# Substitutions in a nanobody designed against acyl carrier protein

The target was an acyl carrier protein from *Streptomyces*.

Target sequence: MSAMYDRLVDLLVDRFEVDRSEIGPDTRFEDLDMDSLFLVELLLVIQSEFKVDIAEDAATPGDTITAVAELIARESAPAATATTAERA

Starting nanobody, numbered sequentially along the chain: QVQLVESGGGLVQPGGSLRLSCAASGRGFSFDNVRTLAWFRQAPGQGLEAVATIRVSKGAIYYADSVKGRFTISRDNSKNTLYLQMNSLRAEDTAVYYCAAVFKRNMDTIYWGQGTLVTVSS

Predicted complex (target, then binder):
Amino acid sequence: MSAMYDRLVDLLVDRFEVDRSEIGPDTRFEDLDMDSLFLVELLLVIQSEFKVDIAEDAATPGDTITAVAELIARESAPAATATTAERA
Amino acid sequence: QVQLVESGGGLVQPGGSLRLSCAASGRGFSFDNVRTLAWFRQAPGQGLEAVATIRVSKGAIYYADSVKGRFTISRDNSKNTLYLQMNSLRAEDTAVYYCAAVFKRNMDTIYWGQGTLVTVSS
């Protein structure tokens, strides 16, 4: 279970008032009754709070919590792939 | 086809109030059949920001931290209208405000309004 998964779950619980007992790694956003507008809102919050460059339409209600956490982790690890450019 | 039209924007002094409205029209699309209603905003030169959301199925309301305690989202299904009451306005609230809706028949389609400008300046 990744640190990014845990941060995403915390965001859903704390900011969006999702019941933590309803969230698991295979849970889809549609299982939580979440639509595309919720995901735009969520991804915009993630862009801002996690400092990642992901499109606000990068996820659909059929995606799992884990899949989105992996997307965020991939986009938030530029140190492994772009270390010197980020210092500029 | 659903049309969302915002109104109520304008120039206001810091500390003032405005009430934004968003009226939905179109055959077969009413707020009785809405899943999610929201206000977003975009300040000049900035990205889009979620301001307030109503998740109808859960009865849940979300506010951005920057507006909690100052803004109130509400709706009147009899008028097919979404509202944003904005109090204690600040210069940083200056933005184009957009309403958005998702209806029960398709959770993948978002309907956006055209936006209404709010300017907070002395």
């Amino acid at each position: 279970m990744s640190a990014m998964y845990d941060r995403l779950v915390d965001l859903l619980v704390d900011r969006f008032e999702v019941d933590r007992s309803e969230i698991g790694p295979d849970t889809r956003f549609e299982d939580l009754d979440m639509d595309s507008l919720f995901l735009v809102e969520l991804l915009l919050v993630i862009q801002s709070e996690f400092k990642v460059d992901i499109a606000e339409d990068a996820a659909t209600p059929g995606d799992t919590i884990t899949a989105v956490a992996e997307l965020i982790a991939r986009e938030s690890a530029p140190a492994a792939t772009a270390t010197t450019a980020e210092r500029a | 086809q659903v049309q969302l039209v915002e109104s109520g924007g304008g120039l206001v002094q810091p500390g003032g109030s405005l009430r934004l409205s968003c009226a939905a029209s179109g055959r077969g699309f009413s707020f009785d059949n809405v899943r999610t209603l929201a206000w977003f905003r975009q300040a000049p030169g900035q990205g889009l920001e979620a301001v307030a959301t109503i998740r109808v199925s859960k009865g849940a309301i979300y506010y951005a931290d920057s507006v909690k305690g100052r803004f109130t989202i509400s709706r009147d299904n009899s008028k097919n209208t979404l509202y944003l009451q904005m109090n204690s306005l600040r210069a940083e609230d200056t933005a184009v405000y957009y309403c958005a809706a998702v209806f029960k028949r398709n959770m993948d389609t978002i309907y956006w309004g055209q936006g209404t400008l709010v300017t907070v300046s002395s």

All structures and effects on binding described here were computed rather than measured.

## The CDR loops around target Leu37 and Glu41

The starting nanobody served as the template for the first mutant, which combined Tyr62Gln in CDR2 with Val102His in CDR3. Tyr62 had hydrogen-bonded to target Arg15 and rested against Glu41, while Val102 had touched target Asp35 and Leu37. The mutant scored far below the template. No reliable model of its complex was obtained, and the loss could not be assigned to either substitution.

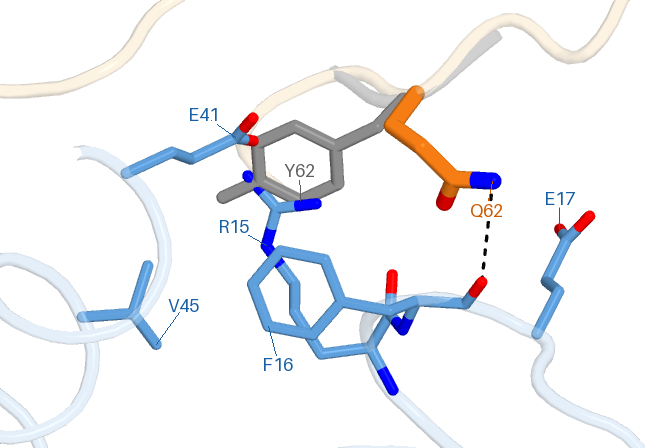
Tyr62Gln near target Arg15, Phe16 and Glu41, with the old side chain gray, the new one orange and target residues blue. The close-ups each come from a single predicted structure, whose polar contacts are dashed; a bond that most other predictions lack is treated as absent in the text.

Lys58Arg changed a CDR2 residue that had only grazed target Leu32 and Asp33. This mutant scored about level with the template, so lysine stayed. The arginine formed a salt bridge with target Glu22 and a hydrogen bond to the Leu32 backbone, but these perhaps only repaid the cost of desolvating and ordering a flexible side chain.

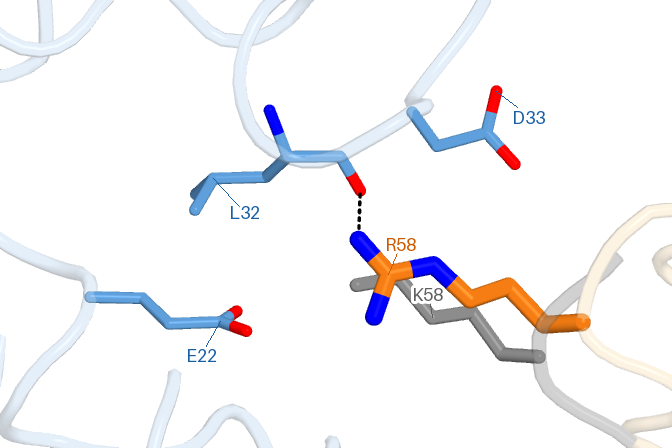
Lys58Arg beside target Glu22, Leu32 and Asp33.

Thr36Ser in CDR1 was paired with Arg55Tyr in CDR2. Thr36 had hydrogen-bonded to target Asp35 and touched Leu37, and Arg55 had lain against target Phe38. The pair scored above the template and was carried forward. Serine preserved the threonine's contacts, while tyrosine stayed against Phe38 and added a hydrogen bond to target Glu41. A ring tipped with a hydroxyl plausibly suited these aromatic and acidic neighbors, although this mutant did not separate the two substitutions.

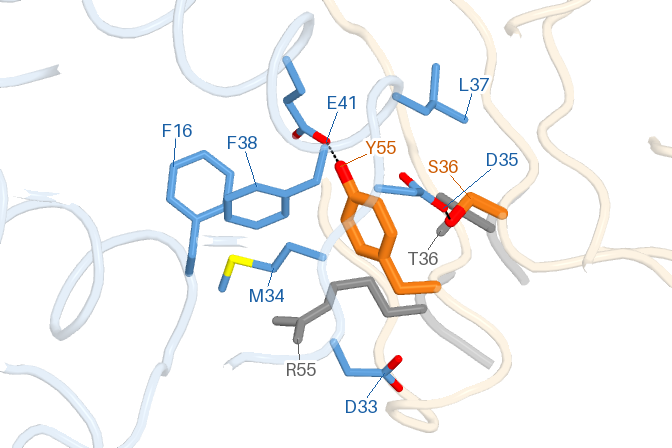
Arg55Tyr and Thr36Ser among target Asp35, Leu37, Phe38 and Glu41.

Ala38Ile enlarged a CDR1 side chain whose methyl group had met target Leu37. It scored far below the template, and the nanobody could not be placed on the target with confidence. The space against Leu37 was probably too shallow for a larger, branched residue, however hydrophobic.

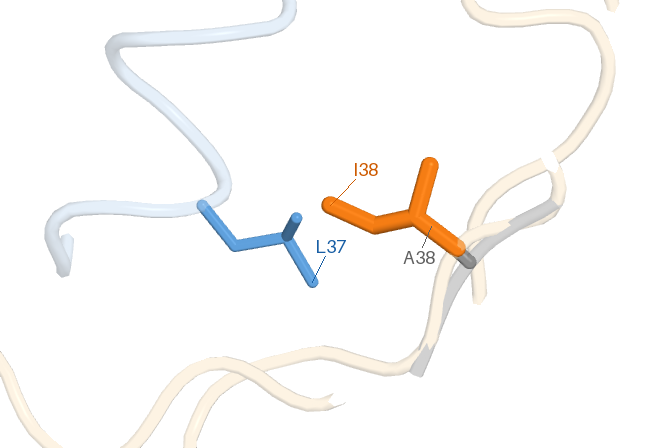
Ala38Ile beside target Leu37, with the mutant laid onto the template's pose.

The next mutant carried Ser36Asn and Tyr55Ile. Binder Ser36 had hydrogen-bonded to target Asp35 and touched Leu37, while Tyr55 had contacted target Phe38 and bonded to Glu41. Together the substitutions scored far below the template. Asparagine retained the serine's contacts, and isoleucine still reached Phe38 but had no hydroxyl for Glu41. That missing bond was a possible cause, as was the added bulk at position 36.

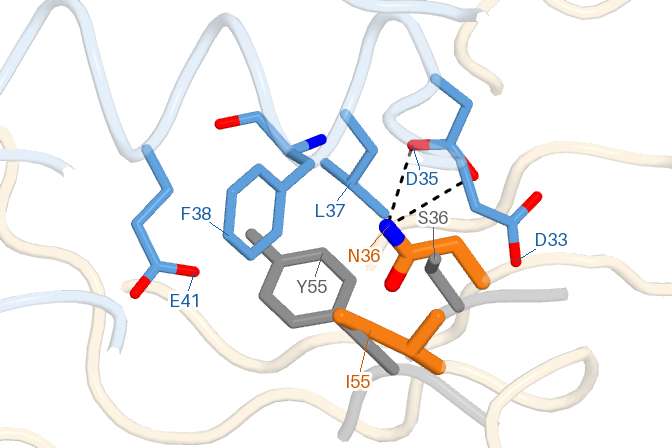
Ser36Asn and Tyr55Ile with target Asp35, Leu37, Phe38 and Glu41.

## Contacts along target Glu30 to Ser36

Met107Trp altered a CDR3 residue that had lain against target Glu30, Asp35 and Pro61, with its backbone hydrogen-bonded to target Ser36. The score was essentially unchanged, and the template kept methionine. Tryptophan preserved the backbone bonds and traded Pro61 for target Asp33 and Met34. This suggested that the main chain mattered more here than the choice between two large side chains.

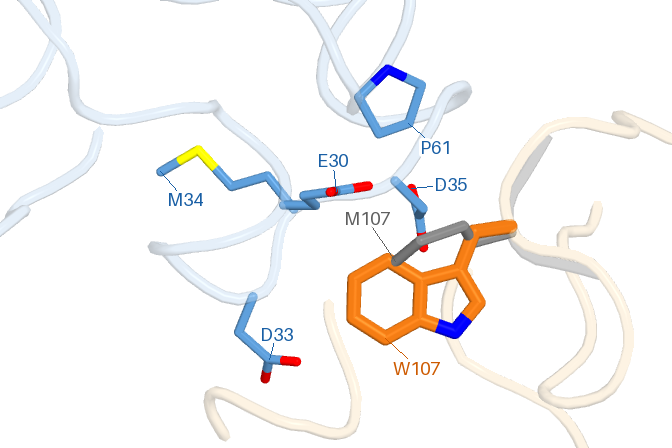
Met107Trp against target Glu30, Asp33, Met34, Asp35 and Pro61.

Lys58Arg was then made in the template containing Ser36 and Tyr55, where the lysine had hydrogen-bonded to the backbone of target Leu32. The mutant scored above the template and replaced it. Arginine kept that bond and also settled against target Met34, a contact absent from the earlier Lys58Arg mutant. The added packing may explain why the same substitution fared differently among different neighbors.

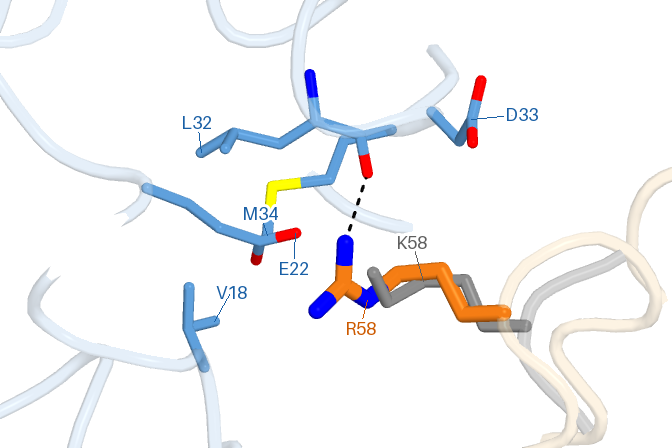
Lys58Arg near target Leu32, Asp33 and Met34.

## CDR3 over the helix at target Ser36

Ser57Ala in CDR2 was combined with Ile110Phe in CDR3. Ser57 had hydrogen-bonded to the backbone of target Asp33, and Ile110 had covered target Ser36 and Leu37. This mutant scored below the template. Alanine lost the hydrogen bond, phenylalanine exchanged Leu37 for target Val40, and binder Asp108 lost its backbone bond to target Ser36. Either the missing hydroxyl or a poorly fitting ring could have been responsible.

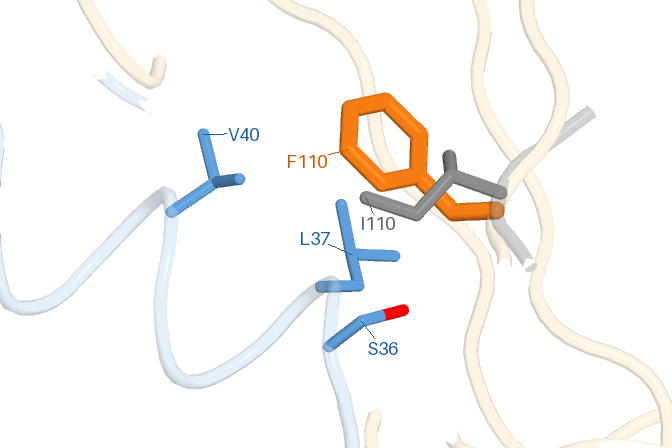
Ile110Phe facing target Ser36, Leu37 and Val40.

Val102Lys put a long, charged side chain where valine had touched target Asp35 and Leu37. Its score fell far below the template's. Lysine touched the same residues without forming a salt bridge to Asp35. Binder Met107 and Asp108 lost backbone hydrogen bonding to target Ser36, and binder Asp65 came near the like-charged target Glu49. Accommodating lysine beside Leu37 probably displaced CDR3 and shifted the nanobody.

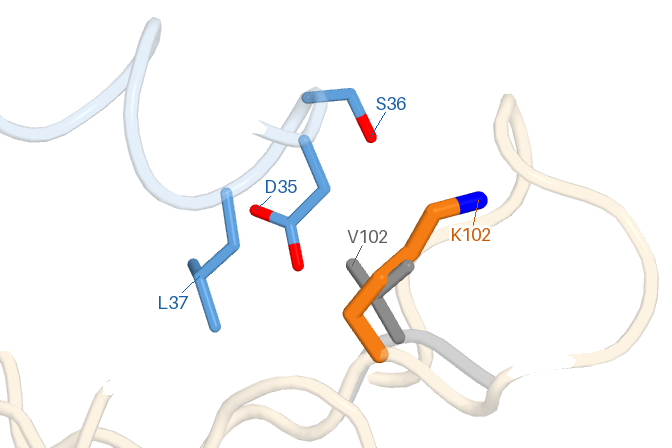
Val102Lys next to target Asp35, Ser36 and Leu37.

Ile110Gln introduced an amide where isoleucine had rested on target Ser36 and Leu37. The mutant scored far below the template and gave no dependable binding geometry. A likely reason was that glutamine would have to shed water to lie against leucine, whose side chain offers no hydrogen bond in return.

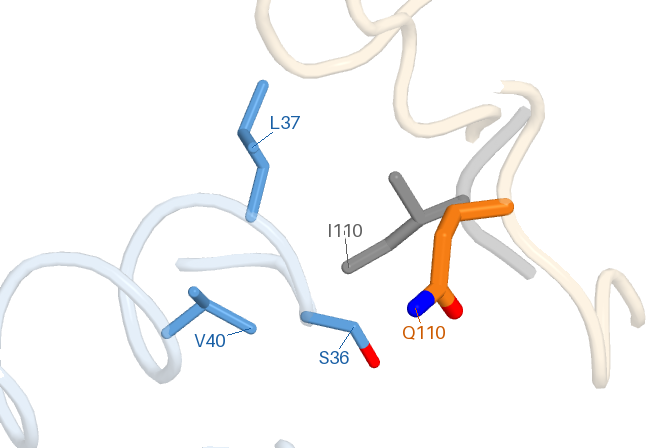
Ile110Gln superimposed on the template's pose, with target Ser36, Leu37 and Val40.

Tyr55Arg and Met107Trp were made together. Tyr55 had engaged target Phe38 and Glu41, while Met107 had touched target Glu30, Asp35 and Pro61 and bonded through its backbone to Ser36. The combination scored far below the template. Tryptophan kept these contacts and added target Asp33 and Met34. Arginine stayed on Phe38 but lost the Glu41 bond, and binder Tyr62 moved its hydrogen bond from the target's Phe16 backbone to Arg15. Because Met107Trp had been neutral in an earlier template, Tyr55Arg was the likelier cause.

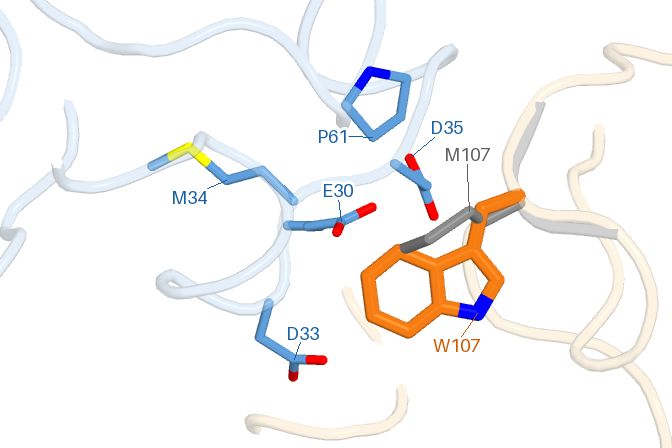
Met107Trp amid target Glu30, Asp33, Met34, Asp35 and Pro61.

Another mutant joined Asp108Asn to Ile110Gln. Asp108 had made a backbone hydrogen bond to target Ser36, and Ile110 had contacted that serine and Leu37. It scored far below the template, with no trustworthy model of the complex. Ile110Gln alone had done the same, so little could be inferred about asparagine at 108.

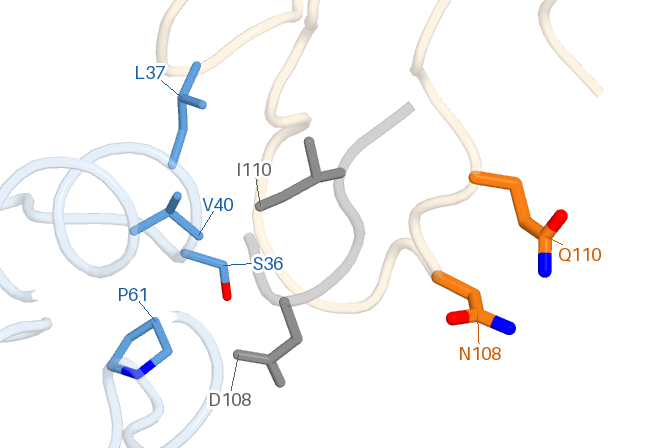
Ile110Gln and Asp108Asn laid onto the template's pose, near target Ser36, Leu37, Val40 and Pro61.

Asp108Tyr replaced the same aspartate, whose only contact had been its backbone bond to target Ser36. Scoring above the template, this mutant became the new one. Tyrosine kept the bond, lay against target Thr60 and Pro61, and hydrogen-bonded to target Glu30 and the Gly62 backbone. The ring apparently reached a loop that aspartate had left unused, and removing a negative charge near an acidic surface may also have helped.

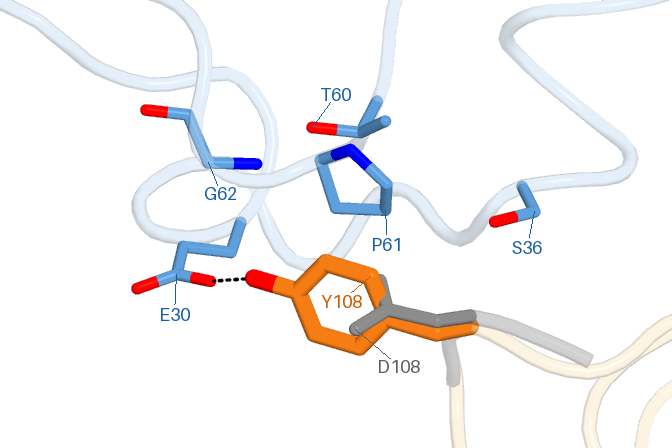
Asp108Tyr with target Glu30, Ser36, Thr60, Pro61 and Gly62.

## CDR2 and CDR1 around target Phe38

Arg58Trp and Tyr62Arg changed two CDR2 residues. Arg58 had bonded to the backbone of target Leu32 and touched Met34, while Tyr62 had leaned on target Phe16 and bonded to its backbone. The mutant scored on a par with the template and was not kept. Tryptophan lost the Leu32 bond but covered target Met34 and Phe38. Arg62 touched Phe16, bonded to the target's Arg15 backbone and formed a salt bridge with Glu41. Both substitutions may have been tolerated, or a gain from one may have hidden a loss from the other.

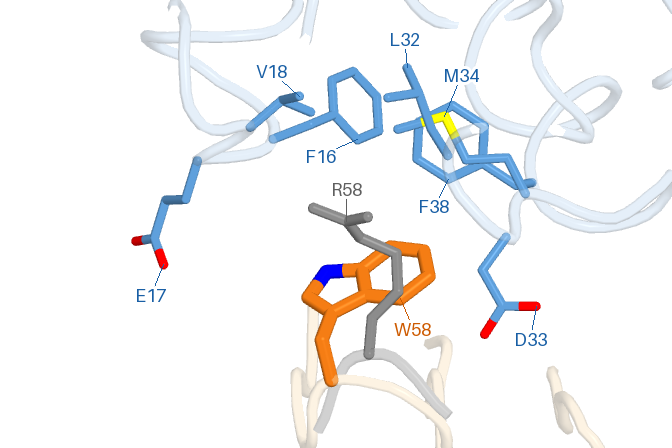
Arg58Trp near target Leu32, Met34 and Phe38.

Tyr55Arg was next combined with Tyr108Asp. Tyr55 had touched target Leu37 and Phe38 and bonded to Glu41, and Tyr108 had engaged target Glu30, Ser36 and the loop from Thr60 to Gly62. The score dropped far below the template's. Arg55 retained only Phe38, and Asp108 only the backbone bond to target Ser36. The loss of both rings probably contributed.

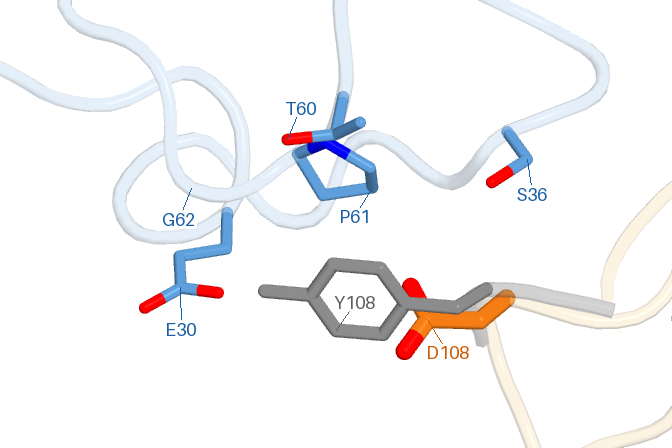
Tyr108Asp beside target Glu30, Ser36, Thr60, Pro61 and Gly62.

Tyr55Arg was also made alone, replacing the ring that had contacted target Leu37, Phe38 and Glu41. This mutant scored below the template. Arginine kept Phe38 and formed a salt bridge with Glu41, but it no longer touched Leu37, and binder Arg58 lost target Met34. The comparison isolated a preference for tyrosine, whose combined packing and hydrogen bonding seemed to outweigh a charge pair.

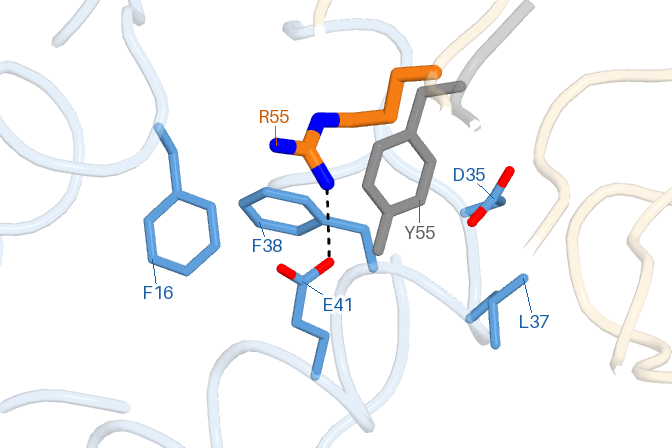
Tyr55Arg facing target Leu37, Phe38 and Glu41.

Ser36Ile replaced the binder serine that had hydrogen-bonded to target Asp35 and touched Leu37. It scored far below the template. Isoleucine still met Leu37 but could not bond to Asp35. Binder Ala38 lost Leu37 as Ala100 and Trp112 gained it, and binder Arg58 parted from target Leu32 and Met34. The lost hydroxyl and the extra bulk probably unsettled the surrounding interface.

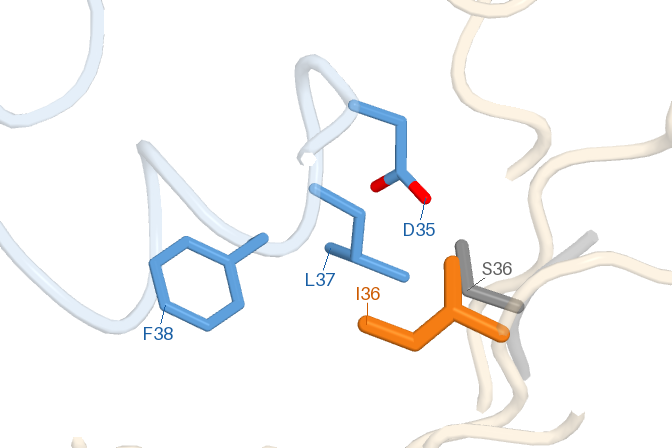
Ser36Ile near target Asp35, Leu37 and Phe38.

## The interface as a whole

The best design carried Thr36Ser, Arg55Tyr, Lys58Arg and Asp108Tyr. It scored far above the starting nanobody, and its interface was predicted with confidence.

Its sequence was: QVQLVESGGGLVQPGGSLRLSCAASGRGFSFDNVRSLAWFRQAPGQGLEAVATIYVSRGAIYYADSVKGRFTISRDNSKNTLYLQMNSLRAEDTAVYYCAAVFKRNMYTIYWGQGTLVTVSS

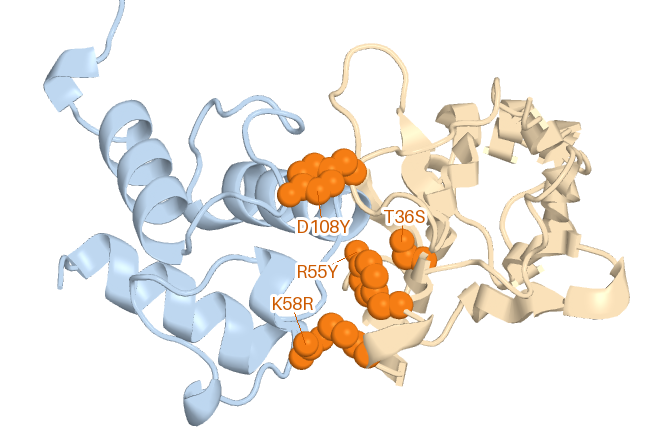
The whole complex, with the target pale blue, the binder pale orange and the side chains that differ from the start as orange spheres.

The predictions favored a binder that enclosed target Leu37 with closely fitting nonpolar side chains: Ala38, Val102 and Ile110, supported by framework Phe40. Around this center they favored hydroxyl groups directed at the target's acids, with binder Ser36 on Asp35, Ser57 on Asp33 and Thr53 on Glu41, while binder Arg35 paired with Asp33 and Asp35. Of these, Arg35, Phe40 and Thr53 were never varied, and Ser57 never alone.

Tyrosines that both packed and hydrogen-bonded were preferred at binder position 55, against target Phe38 and Glu41, and at 108, against target Glu30 and the Thr60 to Gly62 loop. Arginine at 58 was favored when it could reach target Met34. The backbones of binder residues 107 and 108 held target Ser36, with either methionine or tryptophan accepted at 107.

The predictions argued against extra bulk at binder position 38, a larger nonpolar residue at 36, a long charged one at 102 and a polar one at 110. They also argued against adding positive charge merely because the target was acidic, since none of the mutants that gained a salt bridge at a substituted position scored above its template.